# Binding a helix-and-loop surface of a UPF0235 protein

This site poses a problem of mixed chemistry: leucine and isoleucine lie among glutamates, amides and loop backbone, and a binder must cover the greasy parts without stranding polar groups that lose their water. The target is UPF0235 protein EYC68_16785 from a Chloroflexota bacterium, and the binder is a helical miniprotein of 88 residues. All structures and binding effects here come from computation, not experiment.

Target sequence: MTNLFHETREGVTFAVKVIPRAKRDEMVGIENDALKIRLNAPPVEGRANEALVKFLAQTLNIARANVEIVRGETSRNKVVRVRNMTAAQVNELLIISR

Starting binder: EFERLKKEVERRVKKRGGKVDEKQAEEILEEILKLLEGKRLSLREMLQIVFKGFRLMRQRGIMTREEEERRIERVAERIREIVERQEQ

Co-folded model of the target and the binder:
């Protein structure tokens, strides 16, 4: 809860749990210190990753190039890095404004 | 409208810069916040616009990352106040 978003020299990292086959893309809550994100994408590894990157880039209003899955490319439990933002900005956009 | 305001922020920041200047950064920020007044935008959309302004100012050397961090909480509160006034 208190340390969902980690500032590093390379960007802000945070854990995500992906829920595919949803009716819409949305951040639905926090579970085990990971952001639960529903994606309107089939549970096909490349499609869910594309949807996750697109959703985060749109929600944070940053280019997709600044959103990277750094761990868990083939897992529903992923670690994401975003650049060009502070942890506070990510928290405002993903958690507080949802 | 959201896309129009994003381009307006780009235009205003693009005309300035060259060195870190707290007064200039504050003036640009106040201009951006005034652009949001009376607009039909969500809280998220307003945050996105202002945070884009921060990124642009940082890229042009007007604001440091440390200055950006110091301003975020206060600015987010200002934006919430703008949204509250428009929803009344």
């Amino acid at each position: 809860m208190t340390n969902l978003f980690h500032e590093t020299r390379e960007g802000v990292t945070f854990a995500v749990k992906v829920i595919p086959r949803a009716k819409r893309d949305e951040m639905v809550g926090i579970e085990n210190d990971a952001l639960k994100i529903r994606l309107n994408a089939p549970p096909v590894e490349g499609r869910a990753n594309e949807a996750l990157v697109k959703f985060l880039a749109q929600t944070l209003n940053i280019a997709r190039a600044n959103v990277e899955i750094v761990r868990g490319e083939t897992s529903r439990n992923k670690v994401v890095r975003v650049r060009n933002m502070t942890a506070a900005q990510v928290n405002e956009l993903l958690i507080i404004s949802r | 409208e959201f896309e129009r305001l994003k381009k307006e922020v780009e235009r205003r920041v693009k005309k300035r810069g060259g060195k870190v200047d707290e007064k200039q950064a504050e003036e640009i920020l106040e201009e951006i916040l005034k652009l949001l007044e009376g607009k039909r935008l969500s809280l998220r959309e307003m945050l996105q616009i202002v945070f884009k302004g921060f990124r642009l100012m940082r890229q042009r050397g007007i604001m440091t990352r440390e200055e950006e961090e110091r301003r975020i909480e206060r600015v987010a509160e200002r934006i919430r106040e703008i949204v509250e006034r428009q929803e009344q």

Mutated residues always belong to the binder. Each round modifies the working design, the best so far, and is compared with it.

## The outer surface and the central contacts

Problem: Glu26, in helix 2, has no steady target contact. Which way does E26R shift predicted affinity?

Solution: Neither way appreciably. Arg26 also stays clear of the target, which probably explains the tolerated charge reversal, although some contacts with the target's Asn84 to Thr86 loop lapse.

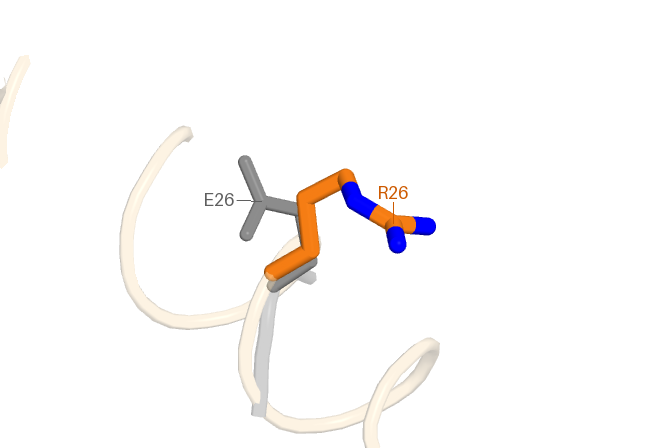
E26R, with no target residue near enough to draw; in close-ups, old side chains are gray, new ones orange and target residues blue. Each close-up shows one of several predicted models, with close polar atoms joined by dashes; the text goes by what most predictions agree on, which may be fewer bonds.

Problem: Arg80, in helix 4, forms a salt bridge with target Glu92. Does modelled binding rise after R80L?

Solution: No, it falls sharply, and no reliable complex emerges. Leucine cannot pair with a carboxylate, so the lost salt bridge is the likely cause.

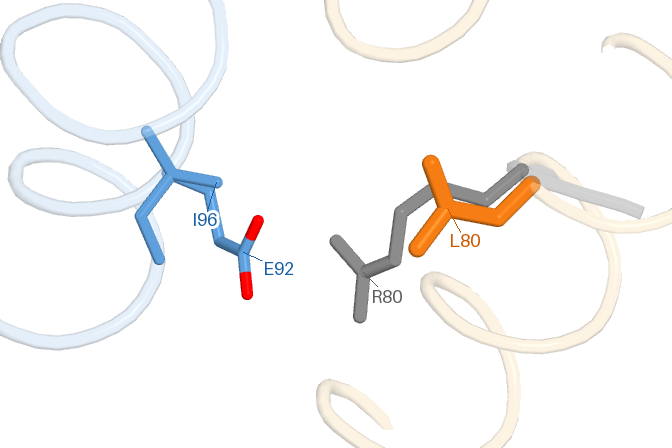
R80L beside target Glu92 and Ile96.

Problem: Phe51, in helix 3, rests on target Gln89, Glu92 and Leu93, while Glu68, in helix 4, touches target Thr86 and hydrogen-bonds to Gln89. Does F51H+E68Q make a stronger predicted partner?

Solution: No, a far weaker one, with no dependable placement. Histidine is smaller and more polar than phenylalanine, and glutamine removes a charge; either could be responsible.

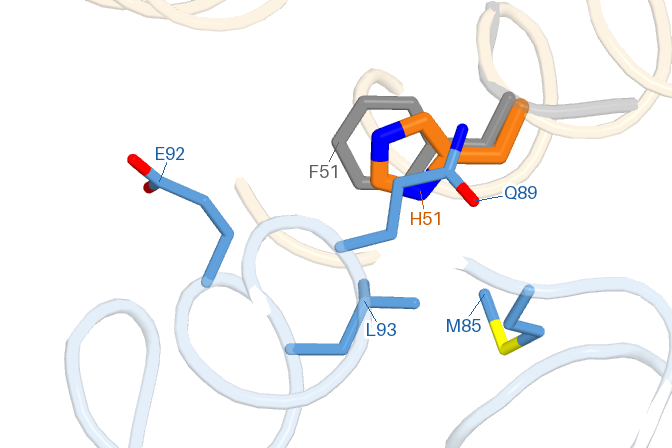
F51H beside target Met85, Gln89, Glu92 and Leu93.

Problem: Lys6, in helix 1, grazes target Asn61, and Phe51 lies against the target helix. Where does K6F+F51Y move computed affinity?

Solution: Steeply downward, leaving the binding geometry uncertain. Tyrosine may bring a hydroxyl where it is poorly accommodated, but the lysine replacement could also contribute.

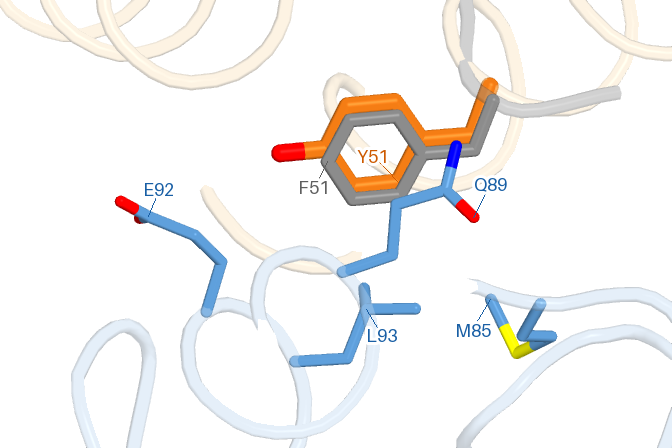
F51Y beside target Met85, Gln89, Glu92 and Leu93.

## Helix 3 and its neighbors

Problem: Phe2, in helix 1, brushes target Asn61. Gln48, in helix 3, touches that residue and hydrogen-bonds to the backbone of target Gln58 and Thr59. Does predicted binding improve with F2H+Q48Y?

Solution: No, it falls. His2 makes no lasting contact. Tyr48 keeps the Thr59 bond and lies against target Thr59, Asn61 and Leu93, but loses the Gln58 bond. Binder Arg44 and Arg55 also lose hydrogen bonds, so the bulky ring may disturb a polar network, though its effect is not isolated.

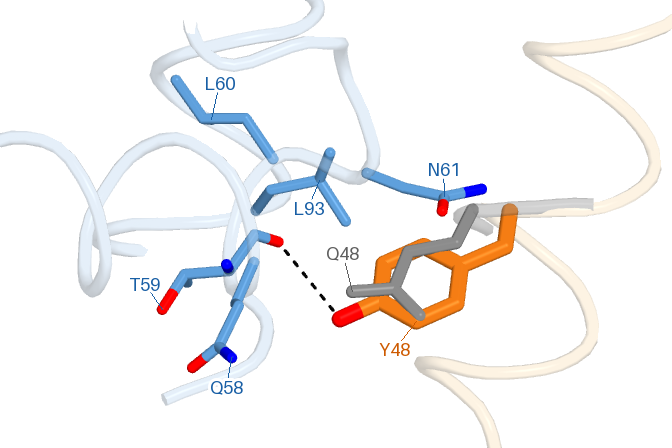
Q48Y beside target Gln58, Thr59, Leu60, Asn61 and Leu93.

Problem: In helix 3, Leu43 leans on target Ser97 and Leu47 on target Leu93. Is L43A+L47V expected to give a stronger partner?

Solution: No, a much weaker one, without a credible docked structure. Shortening both side chains probably leaves hydrophobic surface uncovered.

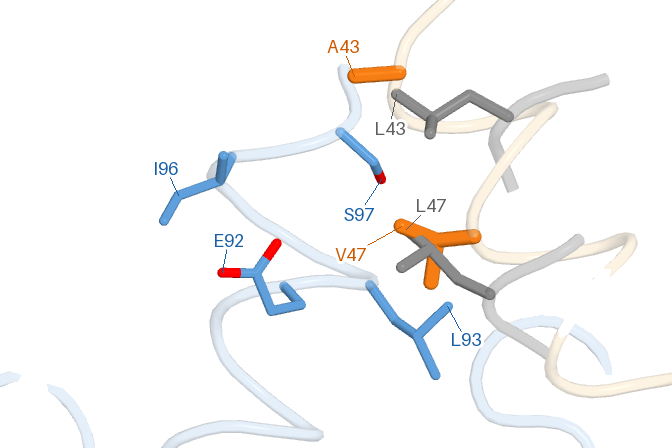
L43A+L47V beside target Glu92, Leu93, Ile96 and Ser97.

Problem: Arg58, in helix 3, hydrogen-bonds to the backbone of target Asn84. Arg65, in helix 4, bonds to target Met85's backbone and pairs with Glu7. Which way does R58Y+R65T move predicted affinity?

Solution: Far downward, with no trustworthy complex. Neither replacement offers arginine's charge or flexible reach, which plausibly suit this loop and the acid beside it.

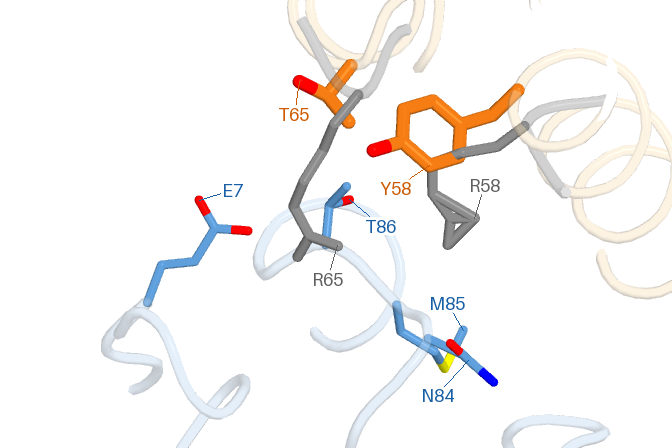
R58Y+R65T beside target Glu7, Asn84, Met85 and Thr86.

Problem: Lys34, in helix 2, makes no steady target contact, and Lys52, in helix 3, only skims target Asn61. Does computed binding rise after K34G+K52F?

Solution: Yes, it rises, and both mutations enter the working design. Gly34 stays off the target, Phe52 still only skims Asn61, and some contacts with the target's Asn84 to Thr86 loop disappear. The contacts do not explain the gain.

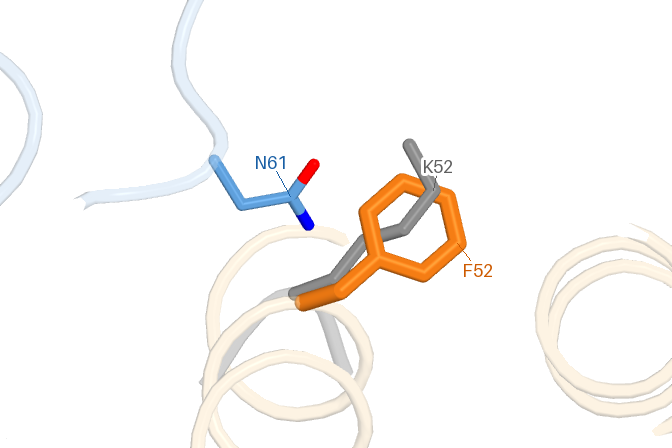
K52F beside target Asn61.

Problem: Phe51 still sits on target Gln89, Glu92 and Leu93. Does F51Y alone make a stronger modelled partner?

Solution: No, a weaker one. Tyr51 touches the same residues, while binder Glu69 slips off target Thr86. Since only a hydroxyl is added, the likely cost is burying a polar group without a hydrogen-bond partner.

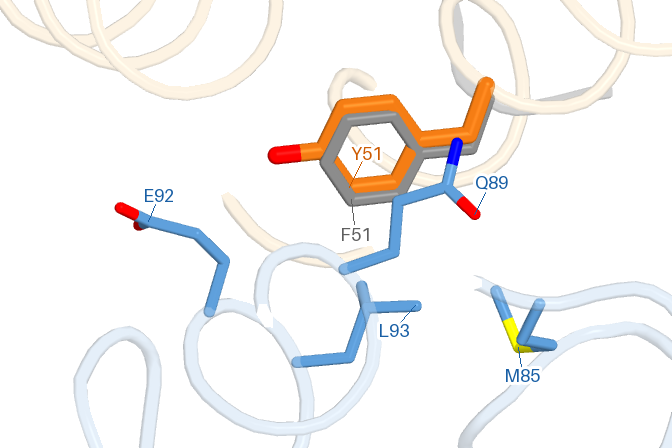
F51Y beside target Met85, Gln89, Glu92 and Leu93.

## Helix 4 and the periphery

Problem: Ile72, in helix 4, lies against target Thr86, Ala88 and Gln89. Where does I72H take predicted affinity?

Solution: Strongly upward, and the working design adopts it. His72 trades Thr86 for target Glu92, to which it hydrogen-bonds. Binder Arg65 regains its bond to target Met85 and Gln48 reaches target Leu93, although Arg44 loses its hydrogen bonds. A ring that both packs and donates a hydrogen bond seems to suit this partly polar patch.

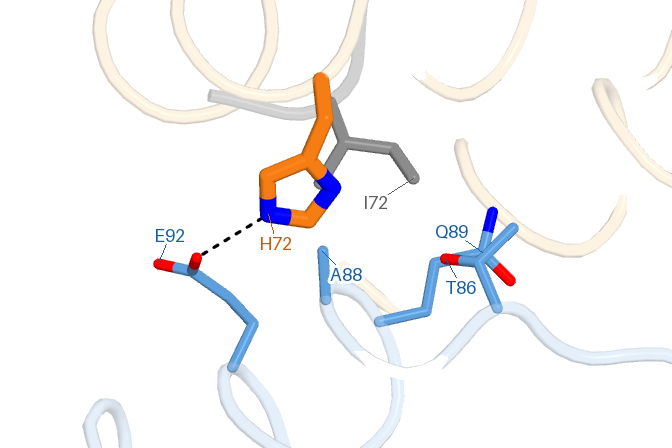
I72H beside target Thr86, Ala88, Gln89 and Glu92.

Problem: Neither Lys19, in a loop, nor Leu56, in helix 3, steadily touches the target. Does modelled binding increase with K19E+L56A?

Solution: No, it drops sharply, and the binder cannot be placed reliably. Interface contacts offer no explanation; trimming the leucine or reversing the charge might unsettle the binder's fold.

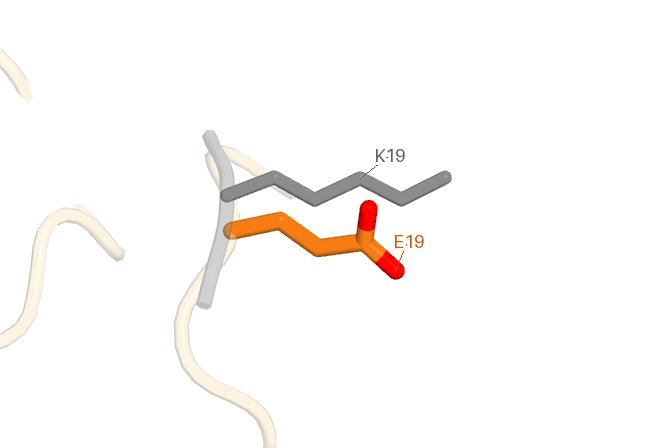
K19E, with no target residue near enough to draw.

Problem: The binder's Ile62, in a loop, and Arg70, in helix 4, also lack steady target contacts. Does I62V+R70K give a stronger predicted partner?

Solution: No, a far weaker one, with no convincing bound arrangement. The contacts cannot account for this, but even conservative changes might affect how the helices are held.

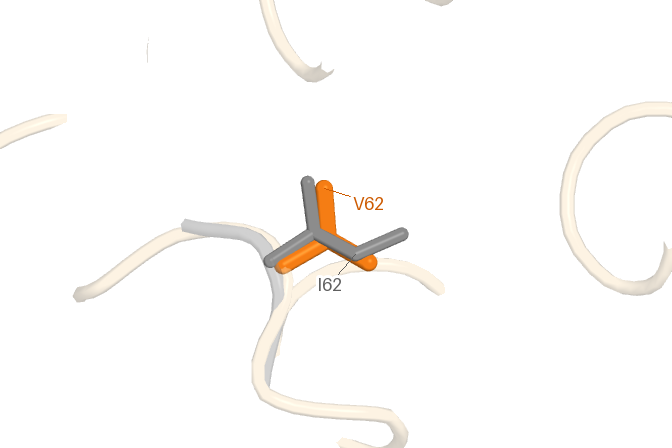
I62V, with no target residue near enough to draw.

Problem: Phe54, in helix 3, grazes target Gln89, and Glu67, in helix 4, has no lasting target contact. Which way does F54M+E67I shift computed affinity?

Solution: It stays about level, so neither mutation is kept. Met54 still grazes Gln89, Ile67 remains clear, and binder Glu69 regains target Thr86. These marginal positions appear to tolerate the pair.

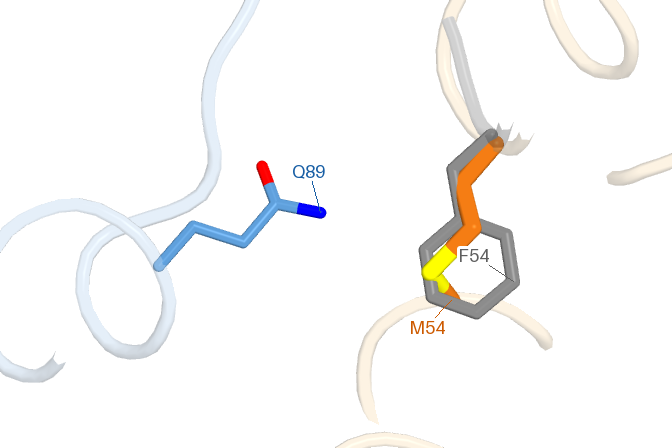
F54M beside target Gln89.

Problem: Glu26 remains away from the interface. Does predicted binding rise after E26R in the present working design?

Solution: No, it stays flat. Arg26 again finds no target partner, consistent with a position exposed to solvent.

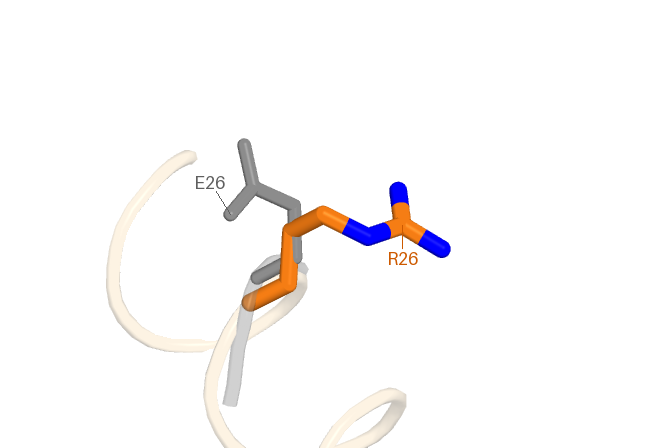
E26R, with no target residue near enough to draw.

Problem: Arg44, in helix 3, now only brushes target Thr59, Leu93 and Ser97, while Arg65 engages target Glu7, Met85 and Thr86. Is R44A+R65Y expected to make a stronger partner?

Solution: No, a much weaker one, lacking a reliable complex. Both large losses involving Arg65 remove its salt bridge, which makes it a suspect, but it is never mutated alone.

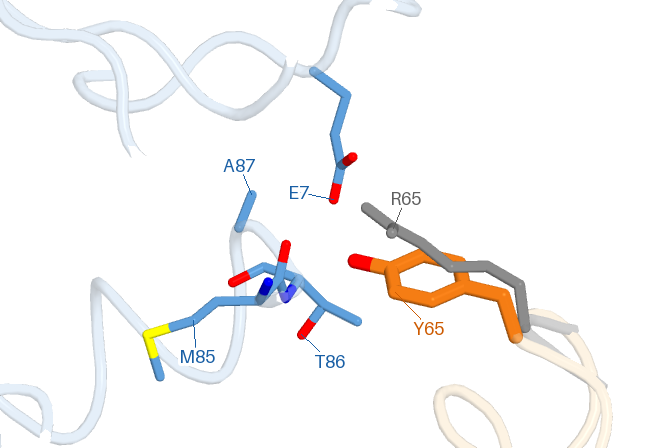
R65Y beside target Glu7, Met85, Thr86 and Ala87.

Problem: In helix 4, Ala76 scarcely reaches target Glu92, and Glu77 has no steady target contact. Where does A76V+E77A move predicted affinity?

Solution: Upward, and both mutations join the working design. Val76 settles against Glu92 while Ala77 stays clear. Binder Arg80 gains a hydrogen bond to target Ser97, and Glu69 returns to target Thr86. Valine may fill a gap, and losing an acid may help near Glu92; the contributions cannot be separated.

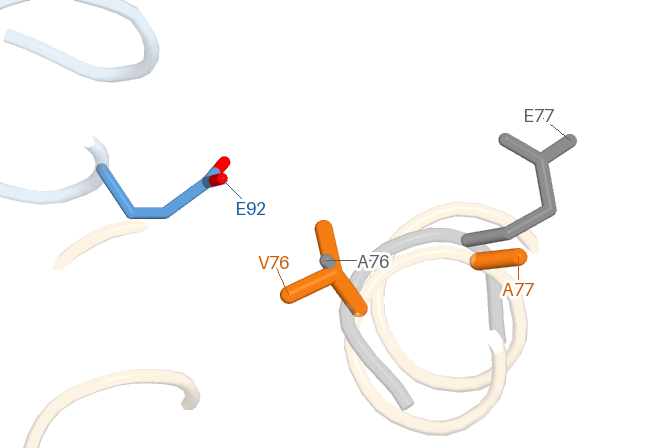
A76V+E77A beside target Glu92.

## Helices 1 and 3

Problem: Leu43 rests on target Ser97. Does modelled binding rise after L43H?

Solution: No, it is essentially unchanged, and leucine stays. His43 loses the contact and binder Arg80 loses its Ser97 bond, while Arg55 meets target Ile62. Position 43 thus looks dispensable, hinting that Leu47 matters more in the L43A+L47V pair.

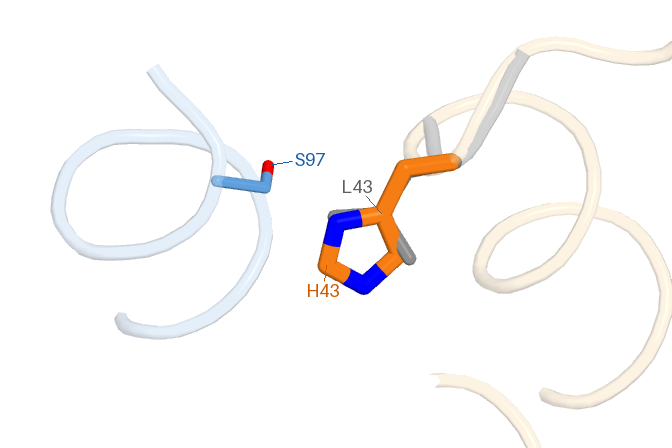
L43H beside target Ser97.

Problem: Phe51 covers target Gln89, Glu92 and Leu93. Does F51E yield a stronger predicted partner?

Solution: No, a far weaker one, with no dependable binding geometry. Glutamate removes the ring and would put a negative charge near Glu92. Every replacement tried here is more polar than phenylalanine, suggesting a need for a nonpolar side chain.

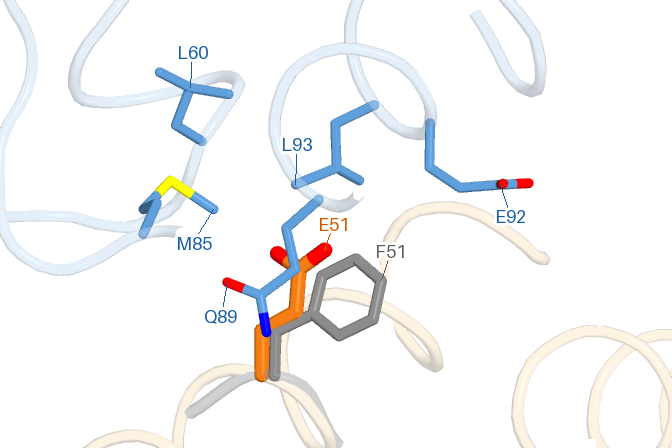
F51E beside target Leu60, Met85, Gln89, Glu92 and Leu93.

Problem: Lys6 now hydrogen-bonds to target Asn61, and Arg44 lightly touches target Thr59 and Leu93. Which way does K6Y+R44Q shift computed affinity?

Solution: Downward. Tyr6 keeps the Asn61 bond and Gln44 bonds to Leu93's backbone, but binder Phe2 leaves Asn61 and Gln48 leaves Leu93. Lost packing or lost positive charge may outweigh the new bond.

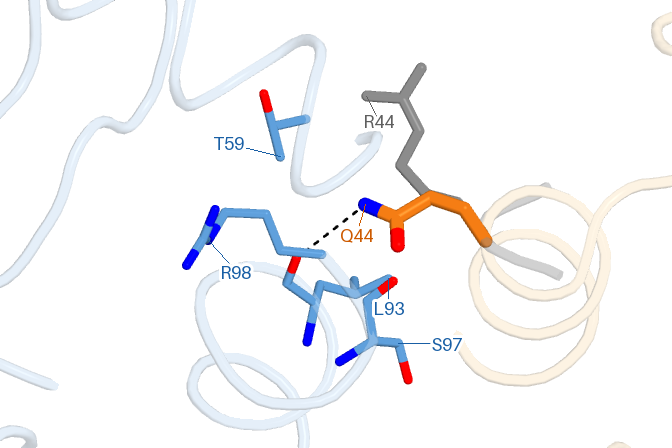
R44Q beside target Thr59, Leu93, Ser97 and Arg98.

## What the target wants

The best design carries K34G+K52F+I72H+A76V+E77A. It is predicted to bind far better than the start, with a confidently modelled interface.

Final binder: EFERLKKEVERRVKKRGGKVDEKQAEEILEEILGLLEGKRLSLREMLQIVFFGFRLMRQRGIMTREEEERRHERVVARIREIVERQEQ

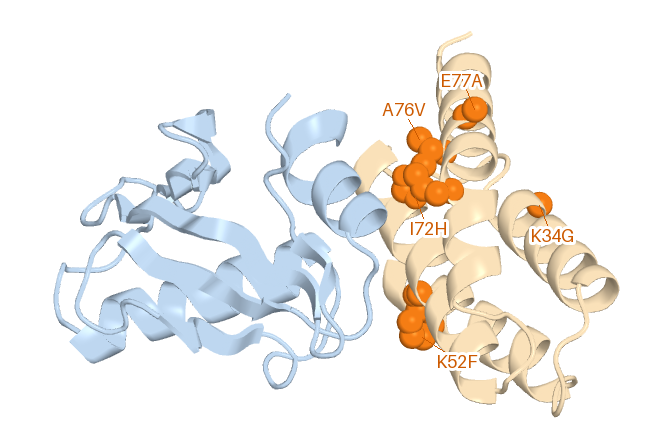
The final complex, with the target pale blue, the binder pale orange and mutated side chains as orange spheres.

The predictions favor a nonpolar center, with binder Phe51 and probably Leu47 over target Leu93. Around it, they favor Arg80 paired with target Glu92 and, less certainly, Arg65 paired with target Glu7, along with Gln48, Arg55 and Arg58 bonding to target backbone.

Histidine at binder position 72 gives the clearest predicted gain from a single mutation. In the final model it lies on target Ala88 and Gln89 without the Glu92 hydrogen bond, so that bond may not be the whole explanation. Valine at 76 adds packing nearby, while binder positions 26 and 43 tolerate the changes tried singly.

The predictions argue against polar groups at binder position 51, shortening both helix 3 leucines, and removing the arginines that form salt bridges. They also caution against assuming that residues away from the target are free to change.